Recognition of Ata19 by a nanobody

The surface that this nanobody covers on Ata19, a protein from Actinomycetes, consists of a helix rich in hydrophobic side chains and a neighboring stretch of loop and short helix, with charged residues around the rim. All structures described here are models, and the effects on binding are computed estimates that no experiment has tested.

The target sequence is MTATDDTRRDHVIELVKKALADRPHIADPDSLTADTPLGAAGVDSLDLIVIFSYFEKHWAIPFDDDVLDPGLFDTFGSLAATLLAQADAHGRELV

The starting nanobody is QVQLQESGGGLVQAGGSLRLSCAASGRIPDDLVMAWFRQTPGKEREFVAAIDMRDGGTLYADSVKGRLTISRGNAKNTVSLQMNVLKPDDTAVYYCAAFQLVGGPFDVYWGQGTQVTVSS

Modelled complex:
């Protein structure tokens, strides 16, 4: 049974929170939602690399031009949607 | 914008060492993160290492940890990748990248790449 797009996106947001678990400057993870701007949570460029590296390591999601396209990311929801689209494009299941 | 120029690639025997350099020029933001990626023909680009140019914080791919070291270079806005105990599997085009998030939309800038070939 396939989860809804919102359910799948929310799951990916939880995986992003796990990727950032060791980053001390990130705002309280329990308060982060799909609408939370990345900058408001304290996410910087190194944190984005941490997130993408986590997904590459665990689910073989590559650092390709579609993931690294400027202007695609402003919230946790939009980041998660991009990661989910890449997982789908490469036939990966984000468990 | 940011322009990147890699140097230091070449041919080296397995077990040997190389040092790559990348210089950033143009409009350099205060929060620049510089990184190295590599790519072999027919495969996707793979993350190698990154460094926060503000505070020197580093991140490494597991596959290179302990063998490759990223550091800020002596010249302003320059990074180096010291590559030790090289293996044939390290053969790739190495790309320098620069990342900017603060003060605008997320931007990534790429160099043209430098070939590293490790022979057995």
């Amino acid at each position: 049974m396939t989860a809804t797009d919102d359910t799948r996106r929310d799951h990916v947001i939880e995986l992003v929170k796990k990727a950032l678990a060791d980053r001390p400057h990130i705002a309280d993870p329990d308060s982060l939602t799909a609408d939370t701007p990345l900058g408001a949570a304290g996410v910087d460029s190194l944190d984005l690399i941490v997130i993408f590296s986590y997904f590459e390591k665990h689910w073989a999601i590559p650092f390709d031009d579609d993931v690294l396209d400027p202007g695609l990311f402003d919230t946790f929801g939009s980041l998660a949607a991009t990661l989910l689209a890449q997982a789908d494009a490469h036939g990966r299941e984000l468990v | 914008q940011v322009q990147l120029q890699e140097s230091g690639g070449g041919l080296v025997q397995a077990g040997g060492s190389l040092r790559l350099s990348c210089a950033a020029s143009g409009r350099i933001p205060d929060d620049l993160v510089m990184a190295w990626f590599r790519q072999t023909p027919g495969k996707e680009r793979e993350f190698v290492a990154a460094i926060d140019m503000r505070d020197g914080g580093t991140l490494y791919a597991d596959s290179v940890k302990g063998r490759l070291t990223i550091s800020r270079g002596n010249a302003k806005n320059t990074v180096s990748l010291q590559m030790n105990v090289l293996k044939p599997d390290d053969t790739a085009v190495y790309y320098c990248a620069a990342f900017q998030l603060v003060g605008g939309p997320f931007d990534v800038y790429w160099g043209q790449g430098t070939q590293v070939t490790v022979s057995s």

Residues are numbered sequentially along each chain, not by an antibody convention. At the outset, binder F47, A50, L59 and F99 gather around target I49 on the helix, while L101 and F106 of the binder's CDR3 meet target L48. Binder R45 and D62 form salt bridges with target D65 and K57, respectively. Every substitution is in the binder, and each variant is compared with the baseline, the best design up to that point.

With V33L/D107E, predicted binding deteriorates. Binder V33 in CDR1 rests against target S45 and L46, and D107 in CDR3 only grazes target P70. Both side chains grow, and leucine may crowd the helix, but the variant cannot be placed reliably on the target, so the cause is uncertain.

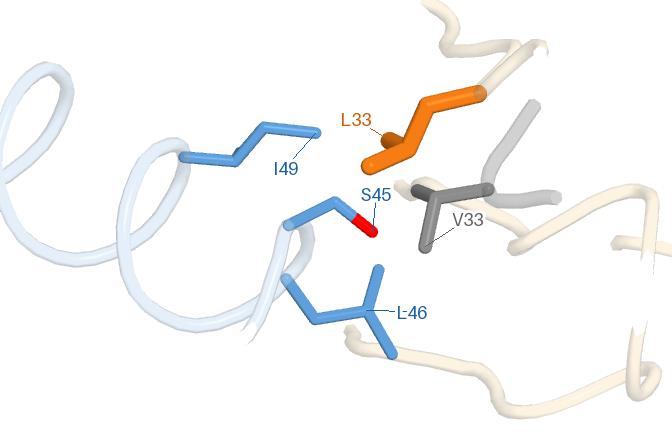
V33L beside target S45, L46 and I49, with the old side chain in gray, the new one in orange and target residues in blue. Each close-up shows one of several predicted models, with close polar atoms joined by dashes; the description keeps to bonds found in a majority of the models.

For L59N/D107E, the computed verdict is weaker binding. Binder L59 in CDR2 covers target I49 and V50, a greasy surface poorly suited to asparagine's polar amide. The model gives no dependable arrangement, however, and D107E, shared with the previous variant, could contribute to both losses.

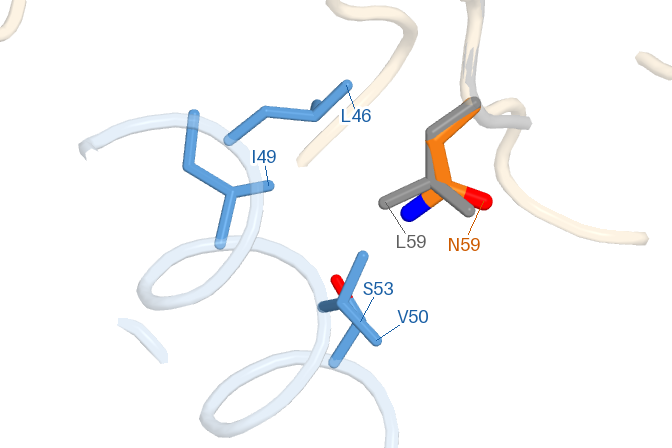
L59N with target L46, I49, V50 and S53.

The affinity of A50Y/D52K/F99Y/F106L is estimated to be far lower than the baseline's. Binder A50 and F99 both contact target I49, and F106 lies against target L48, L68 and F73. Lysine at binder 52 could in principle relieve repulsion from target D44, but no credible complex emerges. The tyrosines may bring too much bulk and polarity around I49.

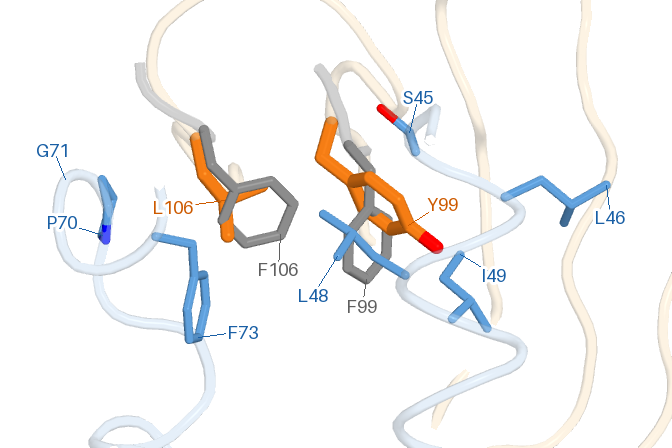
F106L and F99Y, laid onto the baseline's pose, near target S45, L48, I49 and F73.

A50F/F99I/Q100S/P105N lowers predicted affinity sharply, again leaving the binding geometry unresolved. Binder Q100 and P105 only brush target S45 and G71, respectively, so suspicion falls on the two positions facing target I49. A ring replaces a methyl group at 50 and a ring is lost at 99, though neither change is tested alone.

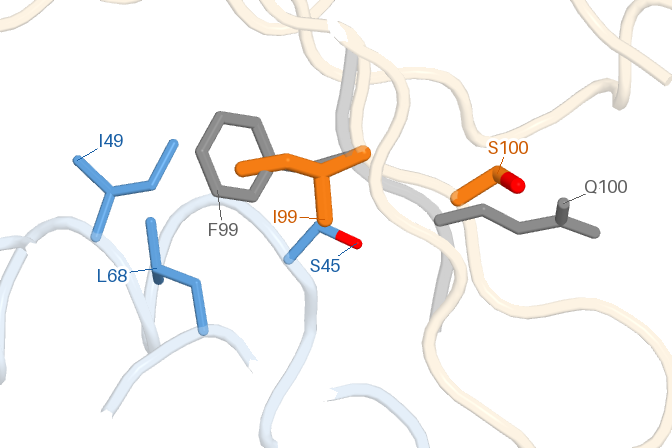
F99I and Q100S, laid onto the baseline's pose, with target S45, I49 and L68.

With L101F/P105V, predicted binding improves greatly. Binder L101 contacts target L48 and makes a backbone hydrogen bond to target S45. Phenylalanine keeps both and also reaches target L38, V43 and D44, apparently filling a hollow at the start of the helix. V105 touches target G71 and L72 only lightly, but removing proline may let CDR3 settle differently, and binder G104 gains a backbone-to-backbone hydrogen bond with target F73.

Elsewhere, binder F47 gains a backbone hydrogen bond to target E56, binder F99 reaches target F63, and binder W110 leaves target L68. The two substitutions, whose contributions cannot be separated, pass into the new baseline.

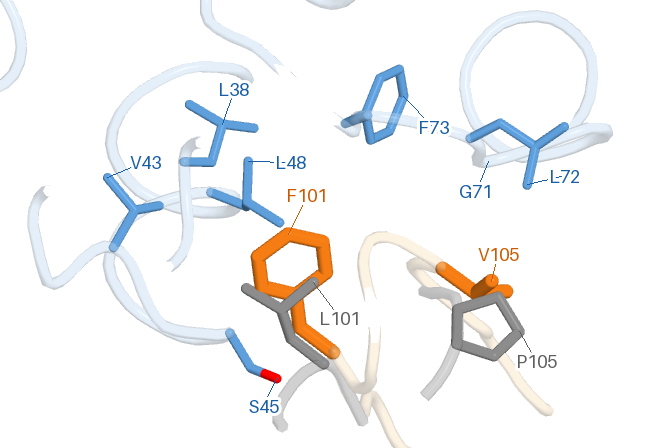
L101F and P105V among target L38, V43, S45, L48, G71, L72 and F73.

For D52E/F99L/F101Y/F106S, the computed verdict is much weaker binding, with no trustworthy model of the complex. Glutamate keeps a negative charge near target D44, and all three CDR3 phenylalanines change. Serine could hardly replace binder F106 against target L48, F52, L68 and F73, while tyrosine at 101 brings a hydroxyl to a largely nonpolar site.

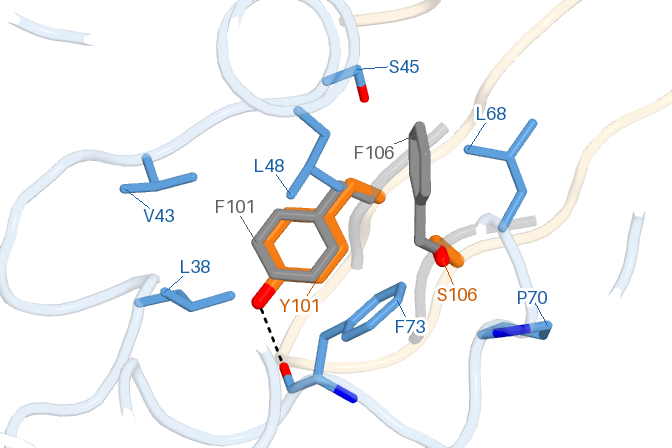
F101Y and F106S with target L38, V43, L48, L68 and F73.

The affinity of G57E/F106L is estimated to be higher than the baseline's. Binder G57 in CDR2 scarcely reaches target L46, whereas glutamate lies against it and forms a salt bridge with target R23. L106 touches fewer residues than phenylalanine but keeps target L48, G71 and F73, along with the backbone hydrogen bond to G71. Binder F101 now reaches target F73, while binder V33, F99 and W110 lose contacts with target I49, F63 and D65, respectively. The salt bridge is a plausible source of the gain, and both substitutions are carried forward.

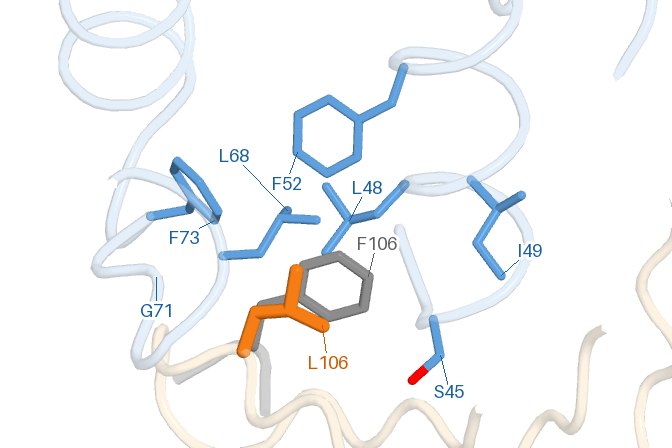
F106L with target L48, F52, L68, G71 and F73.

D30S/D52S leaves predicted affinity about the same. Binder position 30 makes no lasting contact with either side chain. Serine at 52 removes the like charge near target D44 but forms no steady contact of its own, suggesting that the repulsion costs little here. The baseline stands.

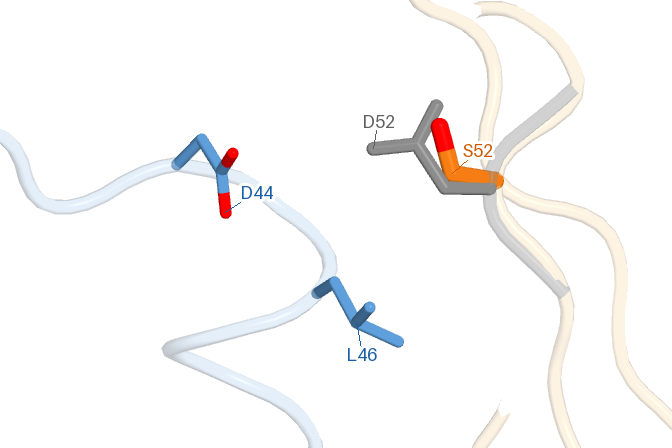
D52S near target D44 and L46.

With R54S/F101Y/G104H/D107A, predicted binding deteriorates severely. Serine gives up the salt bridge from binder R54 to target D44. Y101 retains target D44 and L48 but loses L38, V43, S45 and F73, as though the hollow cannot accept its hydroxyl. H104 leans on target D74, and A107 loses a faint contact with target P70. The backbone hydrogen bonds from binder 104 and 106 to target F73 and G71 both disappear, so the damage is probably shared.

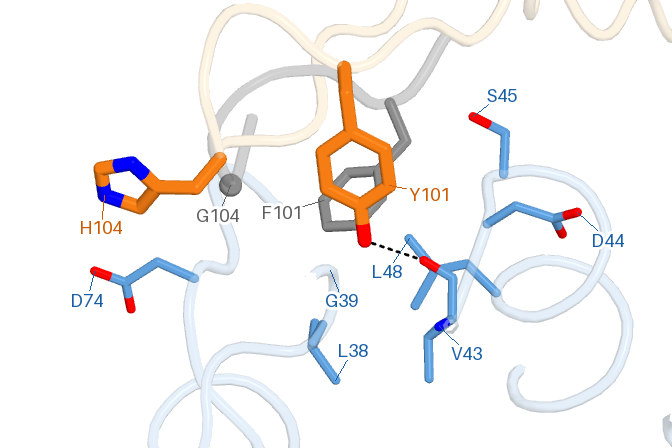
F101Y and G104H with target L38, V43, D44, S45, L48 and D74.

For D52G/L106G, the computed verdict is much weaker binding. Glycine at 106 abandons target L48, G71 and F73 and merely skims P70. Binder F101 and G104 also lose their hold on target F73. Because removing the charge at 52 was harmless with serine, the likelier cause is loss of the hydrophobic side chain at 106, which seems to seat the surrounding loop.

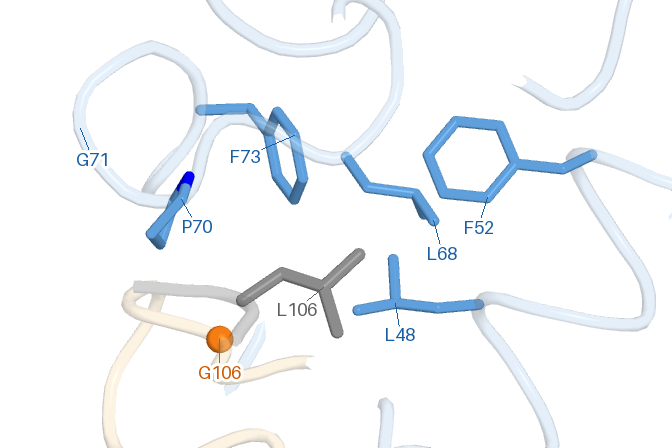
L106G with target L48, F52, L68, P70, G71 and F73.

The affinity of P29S/L32F is estimated to be close to the baseline's. Neither CDR1 position contacts the target steadily, before or after. Neighboring binder D31 gains hydrogen bonds to target S45 without an evident benefit, and the pair is not retained.

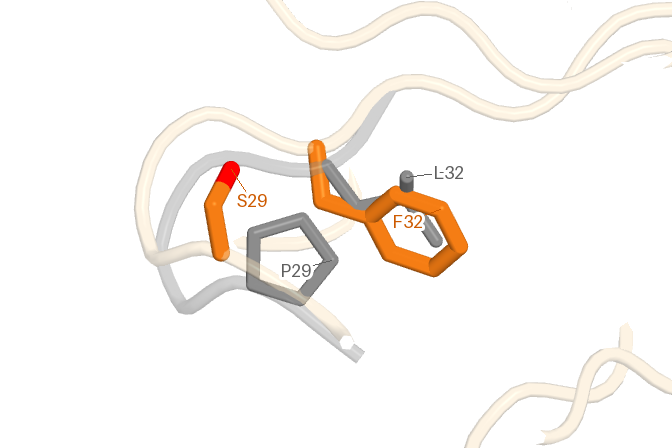
P29S and L32F, with no target residue near enough to be drawn.

G104R/V105L lowers predicted affinity sharply. Binder R104 makes a salt bridge with target D74, but the backbone bond to target F73 is gone, and L105 keeps only a glancing contact with target G71. Binder L106 loses its hydrogen bond to G71, and binder F101 loses target L38 and F73. An exposed ion pair appears to be poor compensation for unseating the loop.

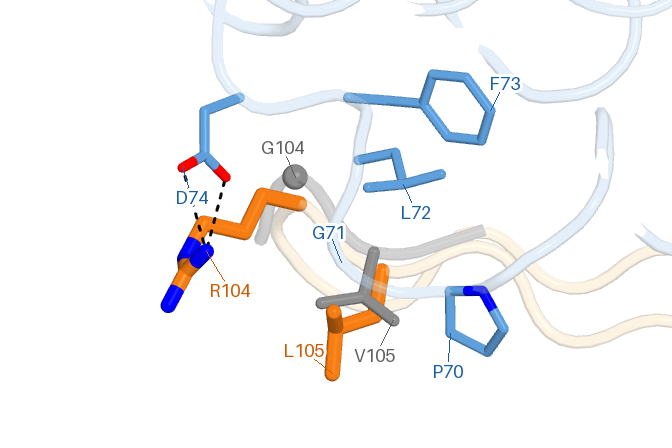
G104R and V105L beside target P70, G71, L72, F73 and D74.

With V33L/E57D/G104T/L106I, predicted binding deteriorates severely, and the model settles on no reliable complex. Leucine again enlarges binder 33 beside target S45 and L46, and the shorter aspartate may fall short of target R23. Threonine and isoleucine both branch next to the backbone, which could strain the segment that bonds to target F73 and G71. These possibilities remain unresolved.

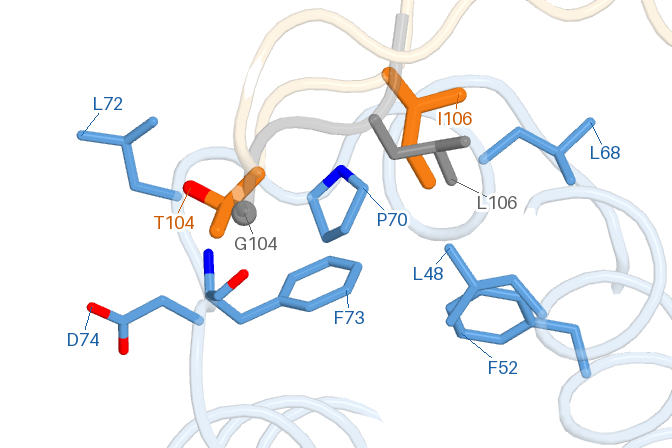
L106I and G104T with target L48, F52, L68, F73 and D74.

For V33A/D52S/V102R/D107T, the computed verdict is stronger binding. Binder A33 keeps target S45 and L46 with less bulk. S52 sheds the charge near target D44 and brushes L46, T107 trades a light touch on target P70 for one on D69, and position 102 remains without steady contact. Binder D31 and F99 gain backbone hydrogen bonds to target S45, and F99 regains target F63, although binder F101 loses target F73. Alanine may permit a closer approach to the helix, but no single substitution can be credited. All four enter the baseline.

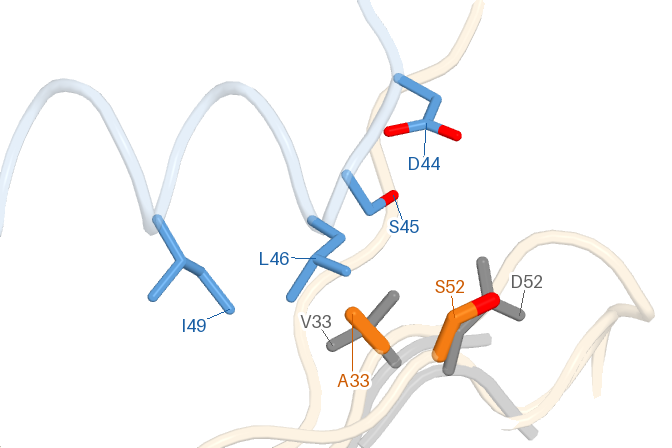
V33A and D52S with target D44, S45, L46 and I49.

The affinity of D31N/G104E is estimated to be close to that of the baseline, which stays in place. Binder N31 preserves the backbone hydrogen bond to target S45. E104 lies against target D74, despite their like charges, and keeps the backbone bond to target F73, while binder L106 loses a contact with target F52. Glycine is therefore not indispensable at 104, and keeping that bond may matter more than charge.

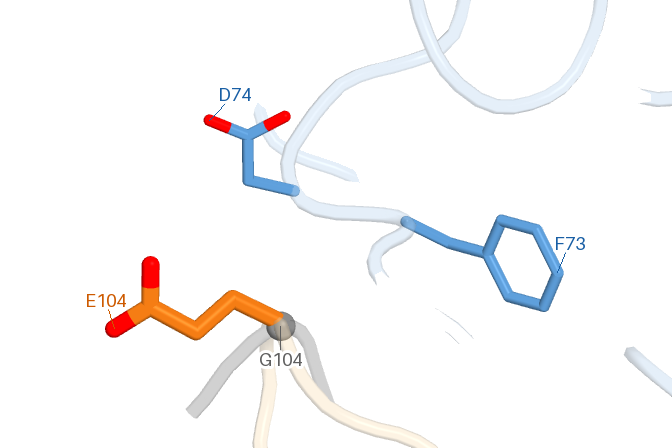
G104E beside target F73 and D74.

A50L/G104S lowers predicted affinity sharply and yields no convincing placement on the target. Serine might disturb the bond to target F73, but position 104 has just accommodated glutamate. Crowding against target I49 is the likelier explanation, since leucine, phenylalanine and tyrosine at binder 50 all accompany large losses, though always alongside other substitutions.

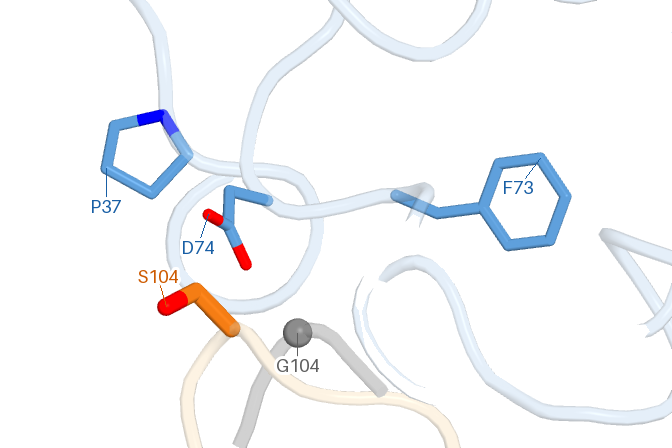
G104S with target P37, F73 and D74.

The best design overall carries V33A/D52S/G57E/L101F/V102R/P105V/F106L/D107T. It is predicted to bind far better than the starting nanobody, and its interface is modeled with confidence.

Its sequence is QVQLQESGGGLVQAGGSLRLSCAASGRIPDDLAMAWFRQTPGKEREFVAAISMRDGETLYADSVKGRLTISRGNAKNTVSLQMNVLKPDDTAVYYCAAFQFRGGVLTVYWGQGTQVTVSS

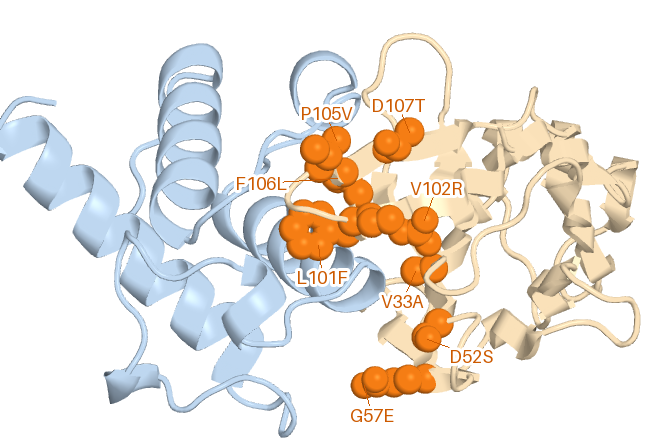
The whole final complex, with the target in pale blue, the binder in pale orange and side chains that differ from the start as orange spheres.

The predictions favor a hydrophobic center built from phenylalanine at binder 101, against target L38, V43 and L48, and leucine or phenylalanine at 106, against target L48 and F73. Target I49 appears best served by a small residue at binder 50 surrounded by nonpolar F47, L59 and F99, with alanine or valine at binder 33 beside target S45 and L46. Backbone hydrogen bonds to target S45, G71 and F73 secure CDR3. At the rim, the favored design pairs binder E57 with target R23, binder R54 with target D44, binder R45 with target D65, and binder D62 with target K57.

The changes to avoid, inferred from combined substitutions, are added bulk at binder 33 or 50, a hydroxyl on the ring at 101, polar replacement of L59, and glycine or serine at 106. Above all, the models favor keeping CDR3 seated against the target's backbone, even where disturbing it would offer a new salt bridge.